Q: How does a binder grip a surface where greasy side chains lie among charged ones? Covering the former is favourable, but stripping water from the latter is costly unless they find partners. That is the problem posed here by an excisionase family DNA binding protein from Salinibacter ruber.

The target sequence is: MVEGLHEDLRALRDEVQSLHRKETMQEPEELLTREETANRLRISIRTLDDMADSGEIQPVRIRGRVLYHPETIEAYVQRRVGGDRR

The starting binder, a nanobody, is: QLQLVESGGGLVQPGGSLRLSCEASGFTVSSSFMYWYRQAPGKQRELVAFIYSDGSIGYADSVKGRFTISRDNAKNTVYLQMNSLRPEDTAIYYCVTLVIRGGRWYTYWGKGTPVTVSS

Where do they meet?

A: Every structure and binding change here is a computational prediction, not an observation. Residues are numbered sequentially along each chain, without an antibody numbering scheme.

The binder's third binding loop, CDR3, forms backbone hydrogen bonds with the target's Glu29 and Leu31, and its side chains reach target Pro28, Ile62, Leu67 and His69, among others. CDR1 and CDR2 lie by target Arg61 to Arg63, and the nanobody's framework also makes contact. Each variant is compared with the reference, meaning the best design so far.

Q: Replacing the binder's leucine 98 with aspartate would impair recognition of the target. True?

A: True, predicted recognition is severely impaired. Leu98, in CDR3, rests against target Ile62, while the variant has no reliable bound arrangement. A charge probably suits that nonpolar neighbour poorly. The starting design remains the reference.

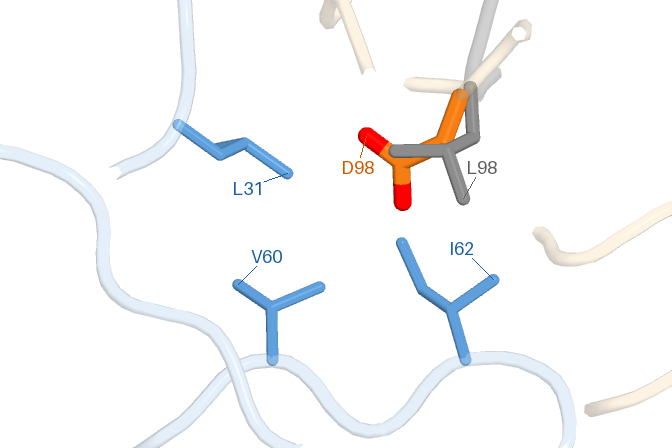
Leucine 98 to aspartate near target Leu31, Val60 and Ile62, with the old side chain gray, the new one orange and target residues blue. The close-ups each come from a single predicted structure, whose polar contacts are dashed; the text counts only contacts that most of the models share.

Q: How is the favourability of binding affected by phenylalanine 33 to tyrosine together with tryptophan 105 to tyrosine?

A: It is predicted to go up. In CDR1, Tyr33 keeps the contact with target Ile62 and adds Arg63. In CDR3, Tyr105 gives up target Ile62 but retains the backbone bond to Leu31, still lies against Leu31, Arg65 and Leu67, and gains a hydrogen bond to Arg65. Elsewhere, binder Leu4 gains a backbone hydrogen bond to target Gln26, and binder Tyr106 leaves target Glu29.

Rings with polar tips may suit these arginines, though neither replacement can be credited alone. Both enter the reference.

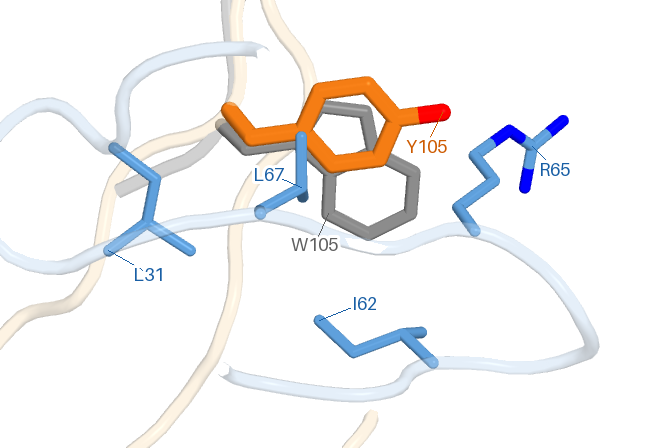
Tryptophan 105 to tyrosine, with target Leu31, Ile62, Arg65 and Leu67.

Q: Is the variant with tyrosine 35 to valine and threonine 107 to valine a weaker or stronger partner?

A: Much weaker, the prediction suggests, so it is dropped. Binder Tyr35 only grazes target Ile62, whereas Thr107 in CDR3 hydrogen-bonds to target Glu29 and touches Leu31 and His69. The variant cannot be placed with confidence, and the two effects cannot be separated.

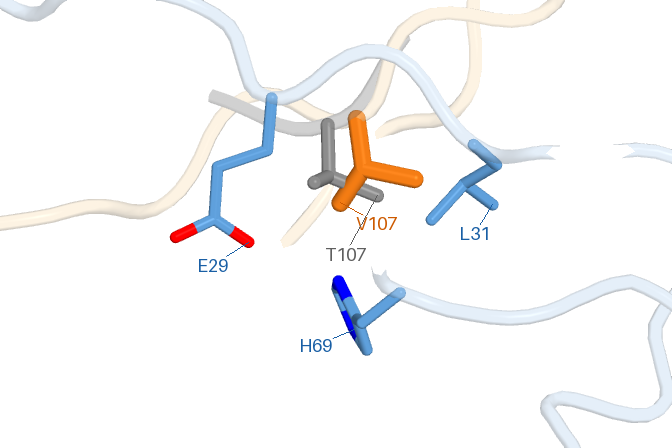
Threonine 107 to valine, with target Glu29, Leu31 and His69.

Q: Tyrosine 106 to phenylalanine would impair recognition. True?

A: Not true; modelled recognition stays about steady. Either ring at this CDR3 position lies against target Pro28 and Glu30, so the hydroxyl seems dispensable. The reference keeps Tyr106.

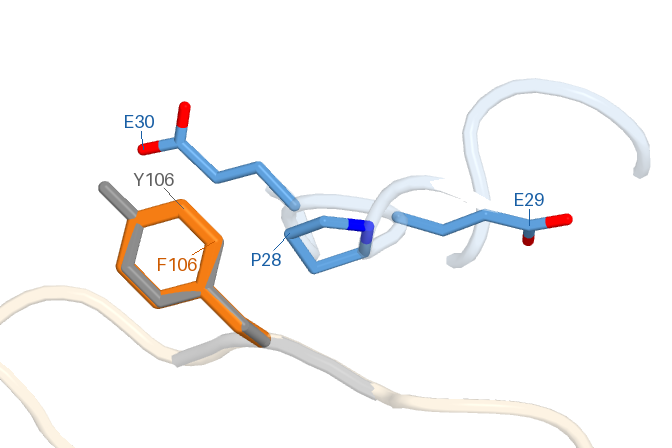
Tyrosine 106 to phenylalanine, with target Pro28, Glu29 and Glu30.

Q: What do leucine 98 to asparagine and tyrosine 108 to phenylalanine do to the favourability of binding?

A: It goes down in the prediction, and neither is kept. Binder Asn98 still meets target Ile62, and Phe108 extends from target Pro28 to Gln26 and Glu27. Binder Tyr106 regains target Glu29, but binder Arg104 stops packing against target Glu30, and binder Thr107 loses a hydrogen bond to Glu29. A polar amide beside Ile62 may be costly, though either replacement could be responsible.

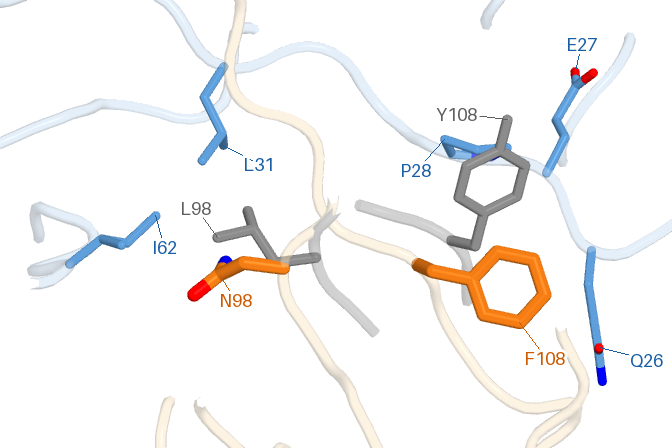
Leucine 98 to asparagine and tyrosine 108 to phenylalanine, with target Gln26, Glu27, Pro28, Leu31 and Ile62.

Q: Does serine 56 to aspartate make a weaker or stronger partner?

A: Apparently neither, as computed. This CDR2 position has no lasting contact with the target in either form, and the serine stays.

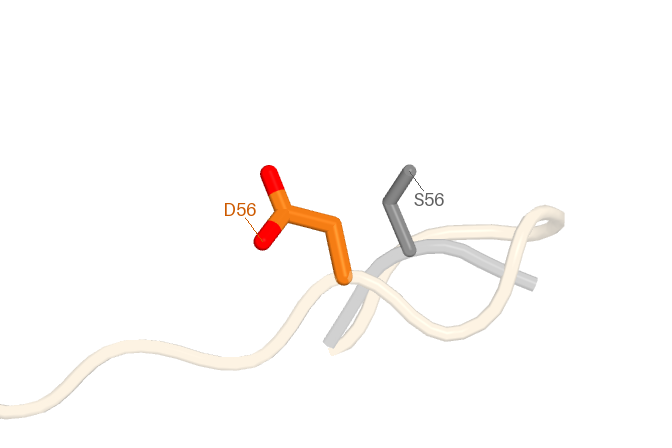
Serine 56 to aspartate, with no target residue close enough to draw.

Q: Tyrosine 52 to aspartate, paired with tyrosine 106 to phenylalanine, would impair recognition. True?

A: Not true; predicted recognition is about the same, and the reference stands. In CDR2, Tyr52 only brushes target Arg61, Ile62 and Arg63, and Asp52 only brushes Arg63, so there may be little to lose. Binder Phe106 preserves the tyrosine's contacts, while binder Tyr33 gains a hydrogen bond to target Arg63 without evident net benefit.

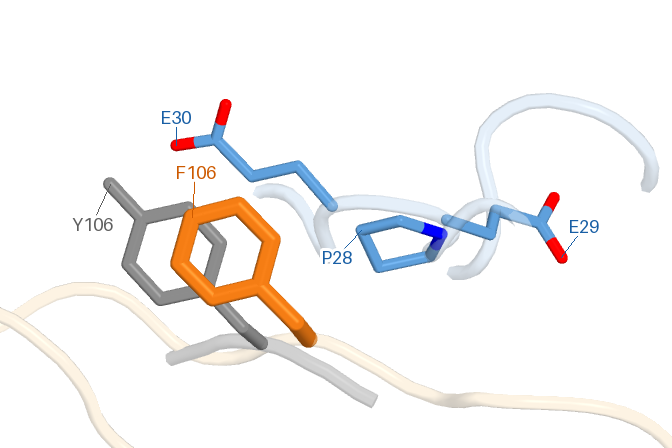
Tyrosine 106 to phenylalanine, beside target Pro28, Glu29 and Glu30.

Q: How does favourability respond to arginine 104 to aspartate with tyrosine 106 to phenylalanine?

A: It is computed to fall, and the pair is discarded. Arg104 in CDR3 forms salt bridges with target Glu30 and Glu36, which an aspartate would plausibly repel. Since Phe106 alone changes little, suspicion falls on Asp104, but there is no trustworthy complex to inspect.

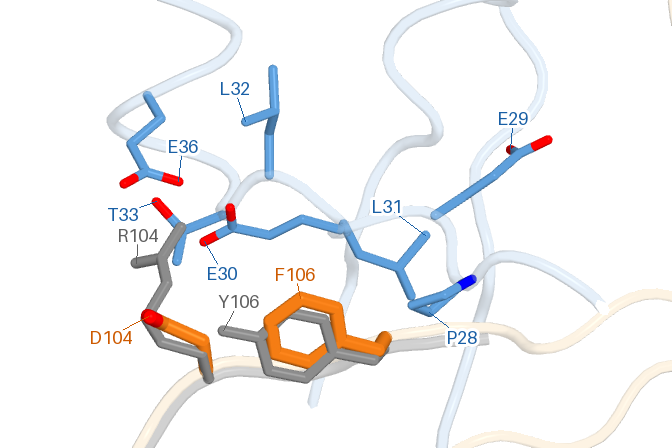
Arginine 104 to aspartate and tyrosine 106 to phenylalanine, with target Pro28 through Thr33 and Glu36.

Q: Is the threonine 107 to proline variant a weaker or stronger partner?

A: Far weaker, by prediction, and it is not kept. Binder Thr107 pairs backbone to backbone with target Glu29. Proline lacks an amide hydrogen and restricts the chain's shape, so it could disrupt that pairing, although the variant's position on the target is unresolved.

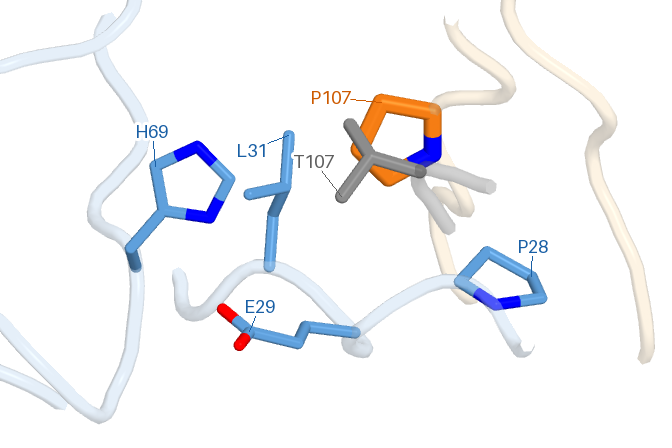
Threonine 107 to proline, with target Pro28, Glu29, Leu31 and His69.

Q: Arginine 104 to lysine plus tyrosine 105 to histidine would impair recognition. True?

A: True, recognition is expected to suffer, so the reference holds. Binder Lys104 bridges to target Glu30 but not Glu36. Binder His105 keeps the backbone bond and its contacts with target Leu31 and Leu67, but loses Arg65 altogether. Either loss could matter.

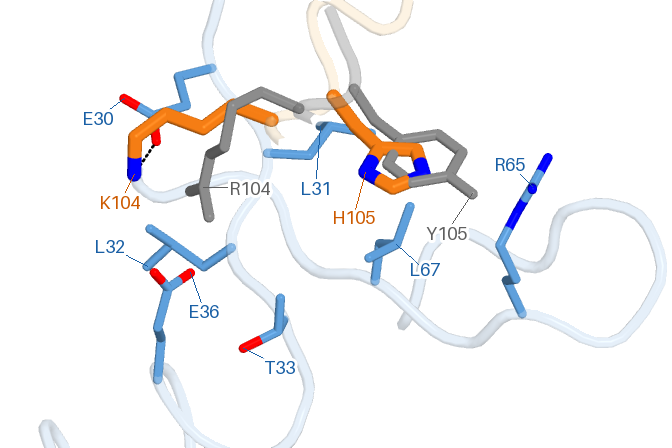
Arginine 104 to lysine and tyrosine 105 to histidine, with target residues including Glu30, Leu31, Glu36, Arg65 and Leu67.

Q: How is favourability affected by tyrosine 33 to lysine?

A: It drops in the model, and Tyr33 stays. Binder Lys33 still reaches target Ile62 but no longer Arg63. A ring can lie comfortably along an arginine, whereas another positive charge is probably unwelcome.

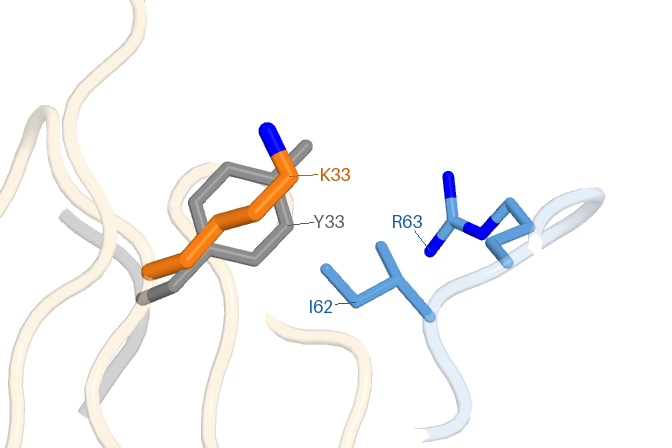
Tyrosine 33 to lysine, with target Ile62 and Arg63.

Q: Do arginine 104 to lysine and tyrosine 105 to threonine give a weaker or stronger partner?

A: Weaker, it appears from the prediction, so neither is adopted. Here binder Lys104 keeps the salt bridges to target Glu30 and Glu36, and binder Tyr106 picks up target Glu29. Binder Thr105 still hydrogen-bonds to target Arg65 but no longer lies against it. The missing ring may matter even with the polar links intact, though the lysine could contribute too.

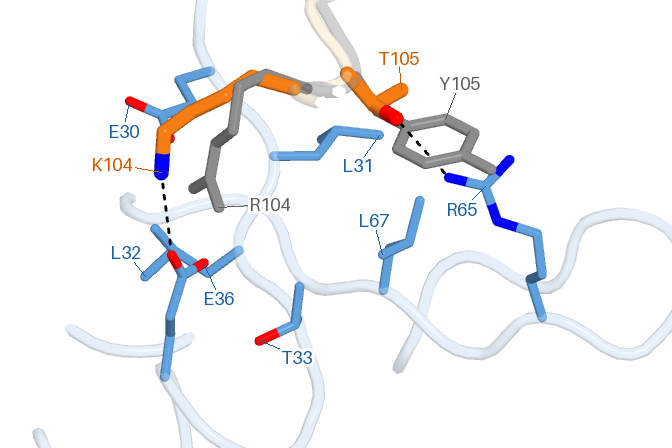
Arginine 104 to lysine and tyrosine 105 to threonine, with target residues including Glu30, Leu31, Glu36, Arg65 and Leu67.

Q: Threonine 107 to phenylalanine would impair recognition. True?

A: Not true; predicted recognition improves greatly. Binder Phe107 gives up threonine's additional hydrogen bond to target Glu29 but preserves the backbone pairing. It still touches target Leu31 and His69 and now reaches Val60 and Ile62, while the framework's Tyr37 settles against His69.

Covering this hydrophobic patch seems to outweigh the losses, which include binder Leu4's bond to target Gln26 and binder Arg104's packing against target Glu30. Phe107 joins Tyr33 and Tyr105 in the reference.

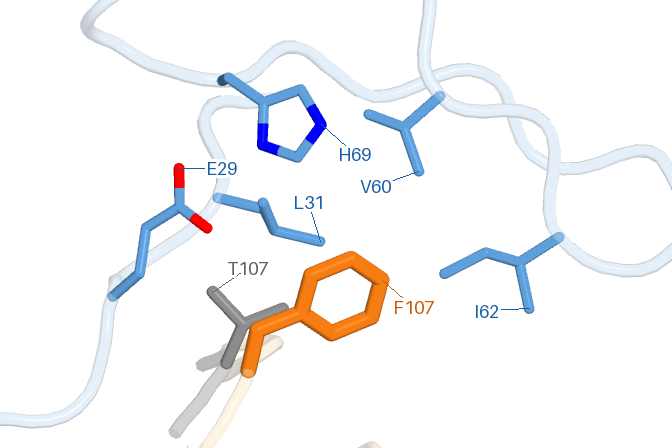
Threonine 107 to phenylalanine, with target Glu29, Leu31, Val60, Ile62 and His69.

Q: What happens to favourability with tyrosine 108 to aspartate?

A: It is predicted to fall sharply, so Tyr108 stays. This CDR3 ring rests on target Pro28, whereas aspartate finds no stable contact. Binder Tyr37 also loses its hydrogen bond and packing with target His69, although binder Tyr106 gains target Glu29. Aromatic rings pair well with proline, and this pairing may steady the surrounding interface.

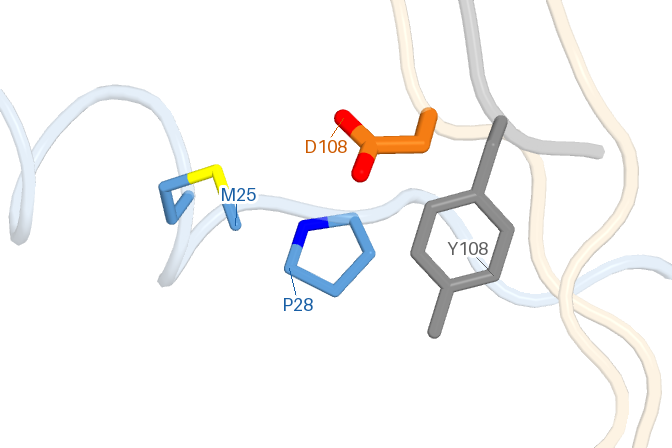
Tyrosine 108 to aspartate, with target Met25 and Pro28.

Q: Is the arginine 104 to asparagine variant a weaker or stronger partner?

A: Weaker, as modelled, and it is set aside. The salt bridges to target Glu30 and Glu36 disappear, and the shorter, neutral asparagine merely skims Glu30. This single replacement supports the idea that a long, positive side chain belongs here.

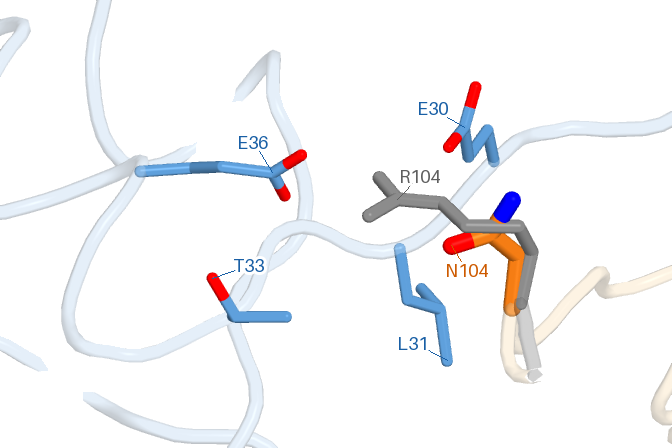
Arginine 104 to asparagine, with target Glu30, Leu31, Thr33 and Glu36.

Q: Leucine 98 to tyrosine with phenylalanine 107 to valine would impair recognition. True?

A: True, and the computed loss is large. Binder Val107 keeps the backbone bond and touches target Glu29, Leu31 and His69, but misses Val60 and Ile62. Binder Tyr37 no longer leans on His69. Binder Tyr98 spreads across target Leu31, Val60 and Ile62, yet covering the patch from there apparently does not compensate. The reference is unchanged.

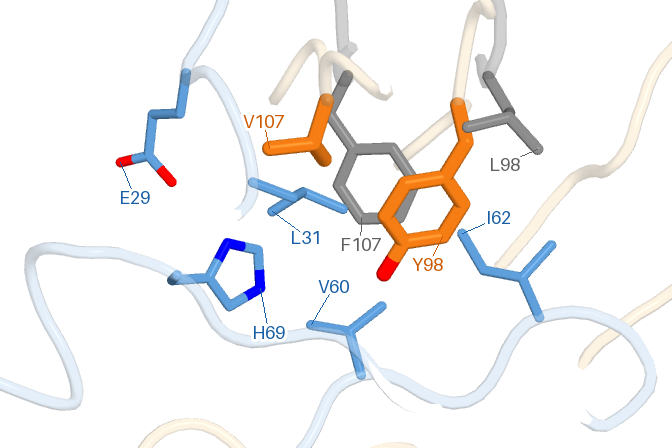
Leucine 98 to tyrosine and phenylalanine 107 to valine, with target Glu29, Leu31, Val60, Ile62 and His69.

Q: How is favourability affected by phenylalanine 107 to valine alone?

A: It goes down steeply in the prediction, and no dependable complex emerges. This replacement is therefore enough for a large loss, presumably because valine is too short to span the patch. Phe107 stays.

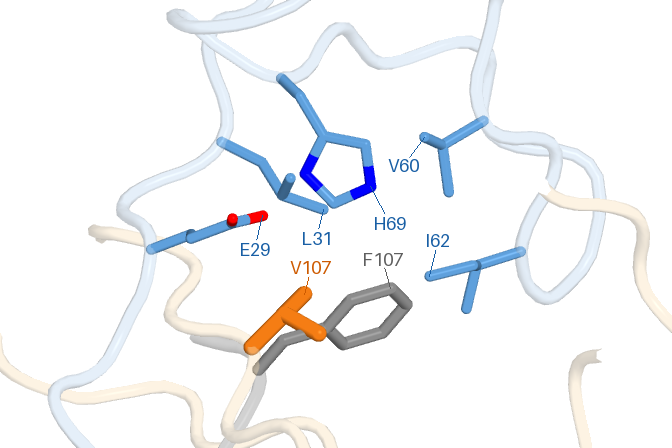
Phenylalanine 107 to valine, with target Glu29, Leu31, Val60, Ile62 and His69.

Q: Do tyrosine 33 to phenylalanine and phenylalanine 107 to leucine make a weaker or stronger partner?

A: A far weaker one is predicted, and neither is retained. Binder Phe33 still meets target Ile62 and Arg63. Binder Leu107 keeps the backbone bond, but its side chain rests only on target Leu31. In the framework, Tyr37 loses its hydrogen bond to target His69, and Trp109 its packing against target Glu29. Hydrophobicity without the ring's shape may be insufficient at 107, though the effect of Phe33 is not isolated.

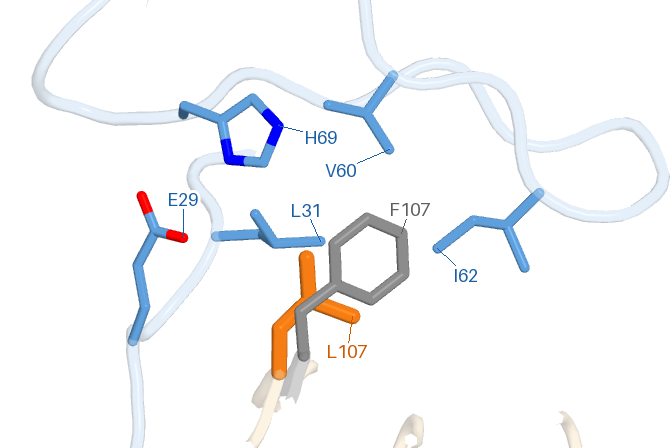
Phenylalanine 107 to leucine, with target Glu29, Leu31, Val60, Ile62 and His69.

Q: Tyrosine 33 to phenylalanine with phenylalanine 107 to alanine would impair recognition. True?

A: True, modelled recognition is greatly impaired, and the reference stands. Binder Ala107 retains just the backbone bond and contact with target Leu31, while binder Phe33 scarcely reaches target Arg63. Binder Trp109 shifts its packing from target Glu29 to His69, where binder Tyr37's packing is lost. A methyl group probably leaves the patch poorly covered, but both replacements may contribute.

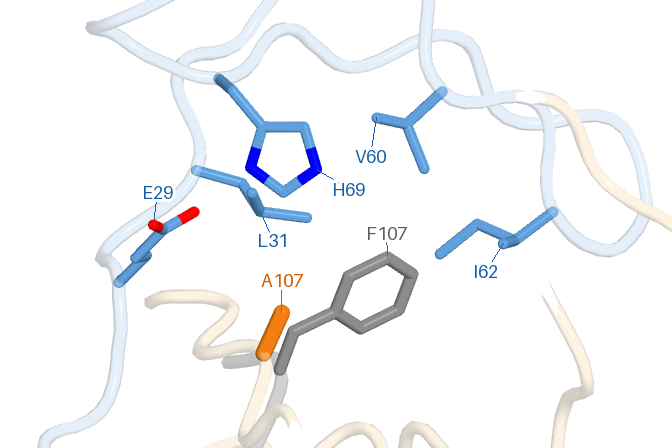
Phenylalanine 107 to alanine, with target Glu29, Leu31, Val60, Ile62 and His69.

Q: Which design is best overall?

A: The one carrying phenylalanine 33 to tyrosine, tryptophan 105 to tyrosine and threonine 107 to phenylalanine. It is predicted to bind far better than the start, with moderate confidence in its interface.

Its sequence is: QLQLVESGGGLVQPGGSLRLSCEASGFTVSSSYMYWYRQAPGKQRELVAFIYSDGSIGYADSVKGRFTISRDNAKNTVYLQMNSLRPEDTAIYYCVTLVIRGGRYYFYWGKGTPVTVSS

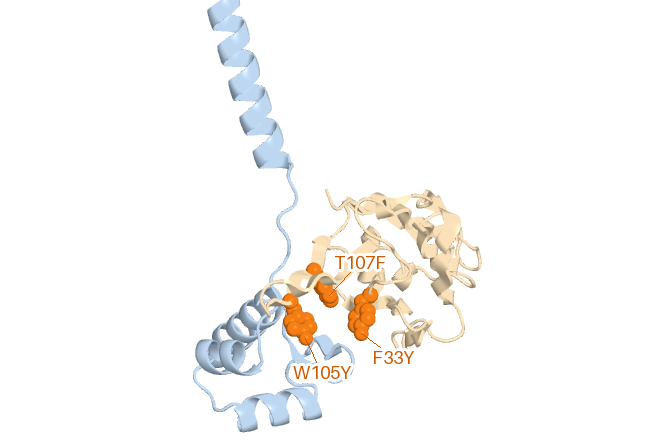
The whole final complex, with the target pale blue, the binder pale orange and side chains that differ from the start as orange spheres.

Q: What does this target want from a binder?

A: The predictions favour a CDR3 whose backbone pairs with target Glu29 and Leu31, with phenylalanine at binder position 107 covering target Leu31, Val60, Ile62 and His69. Around it, they favour leucine at 98 against target Ile62, an aromatic ring at 108 on target Pro28, and arginine at 104 for target Glu30 and Glu36. Tyrosines at binder positions 33 and 105, beside target Arg63 and Arg65, are favoured as a pair.

Salt bridges from binder Arg45 to target Glu29 and Glu71, and from binder Asp54 to target Arg63, are present at both start and finish, though no variant tests them. Binder positions 52, 56 and 106 tolerate the replacements tried.

The predictions argue against aspartate at binder positions 98 or 108, lysine at 33, removing the positive charge at 104, and proline or smaller aliphatic side chains at 107. They favour aromatic cover over the target's nonpolar patch, with complementary charges around it.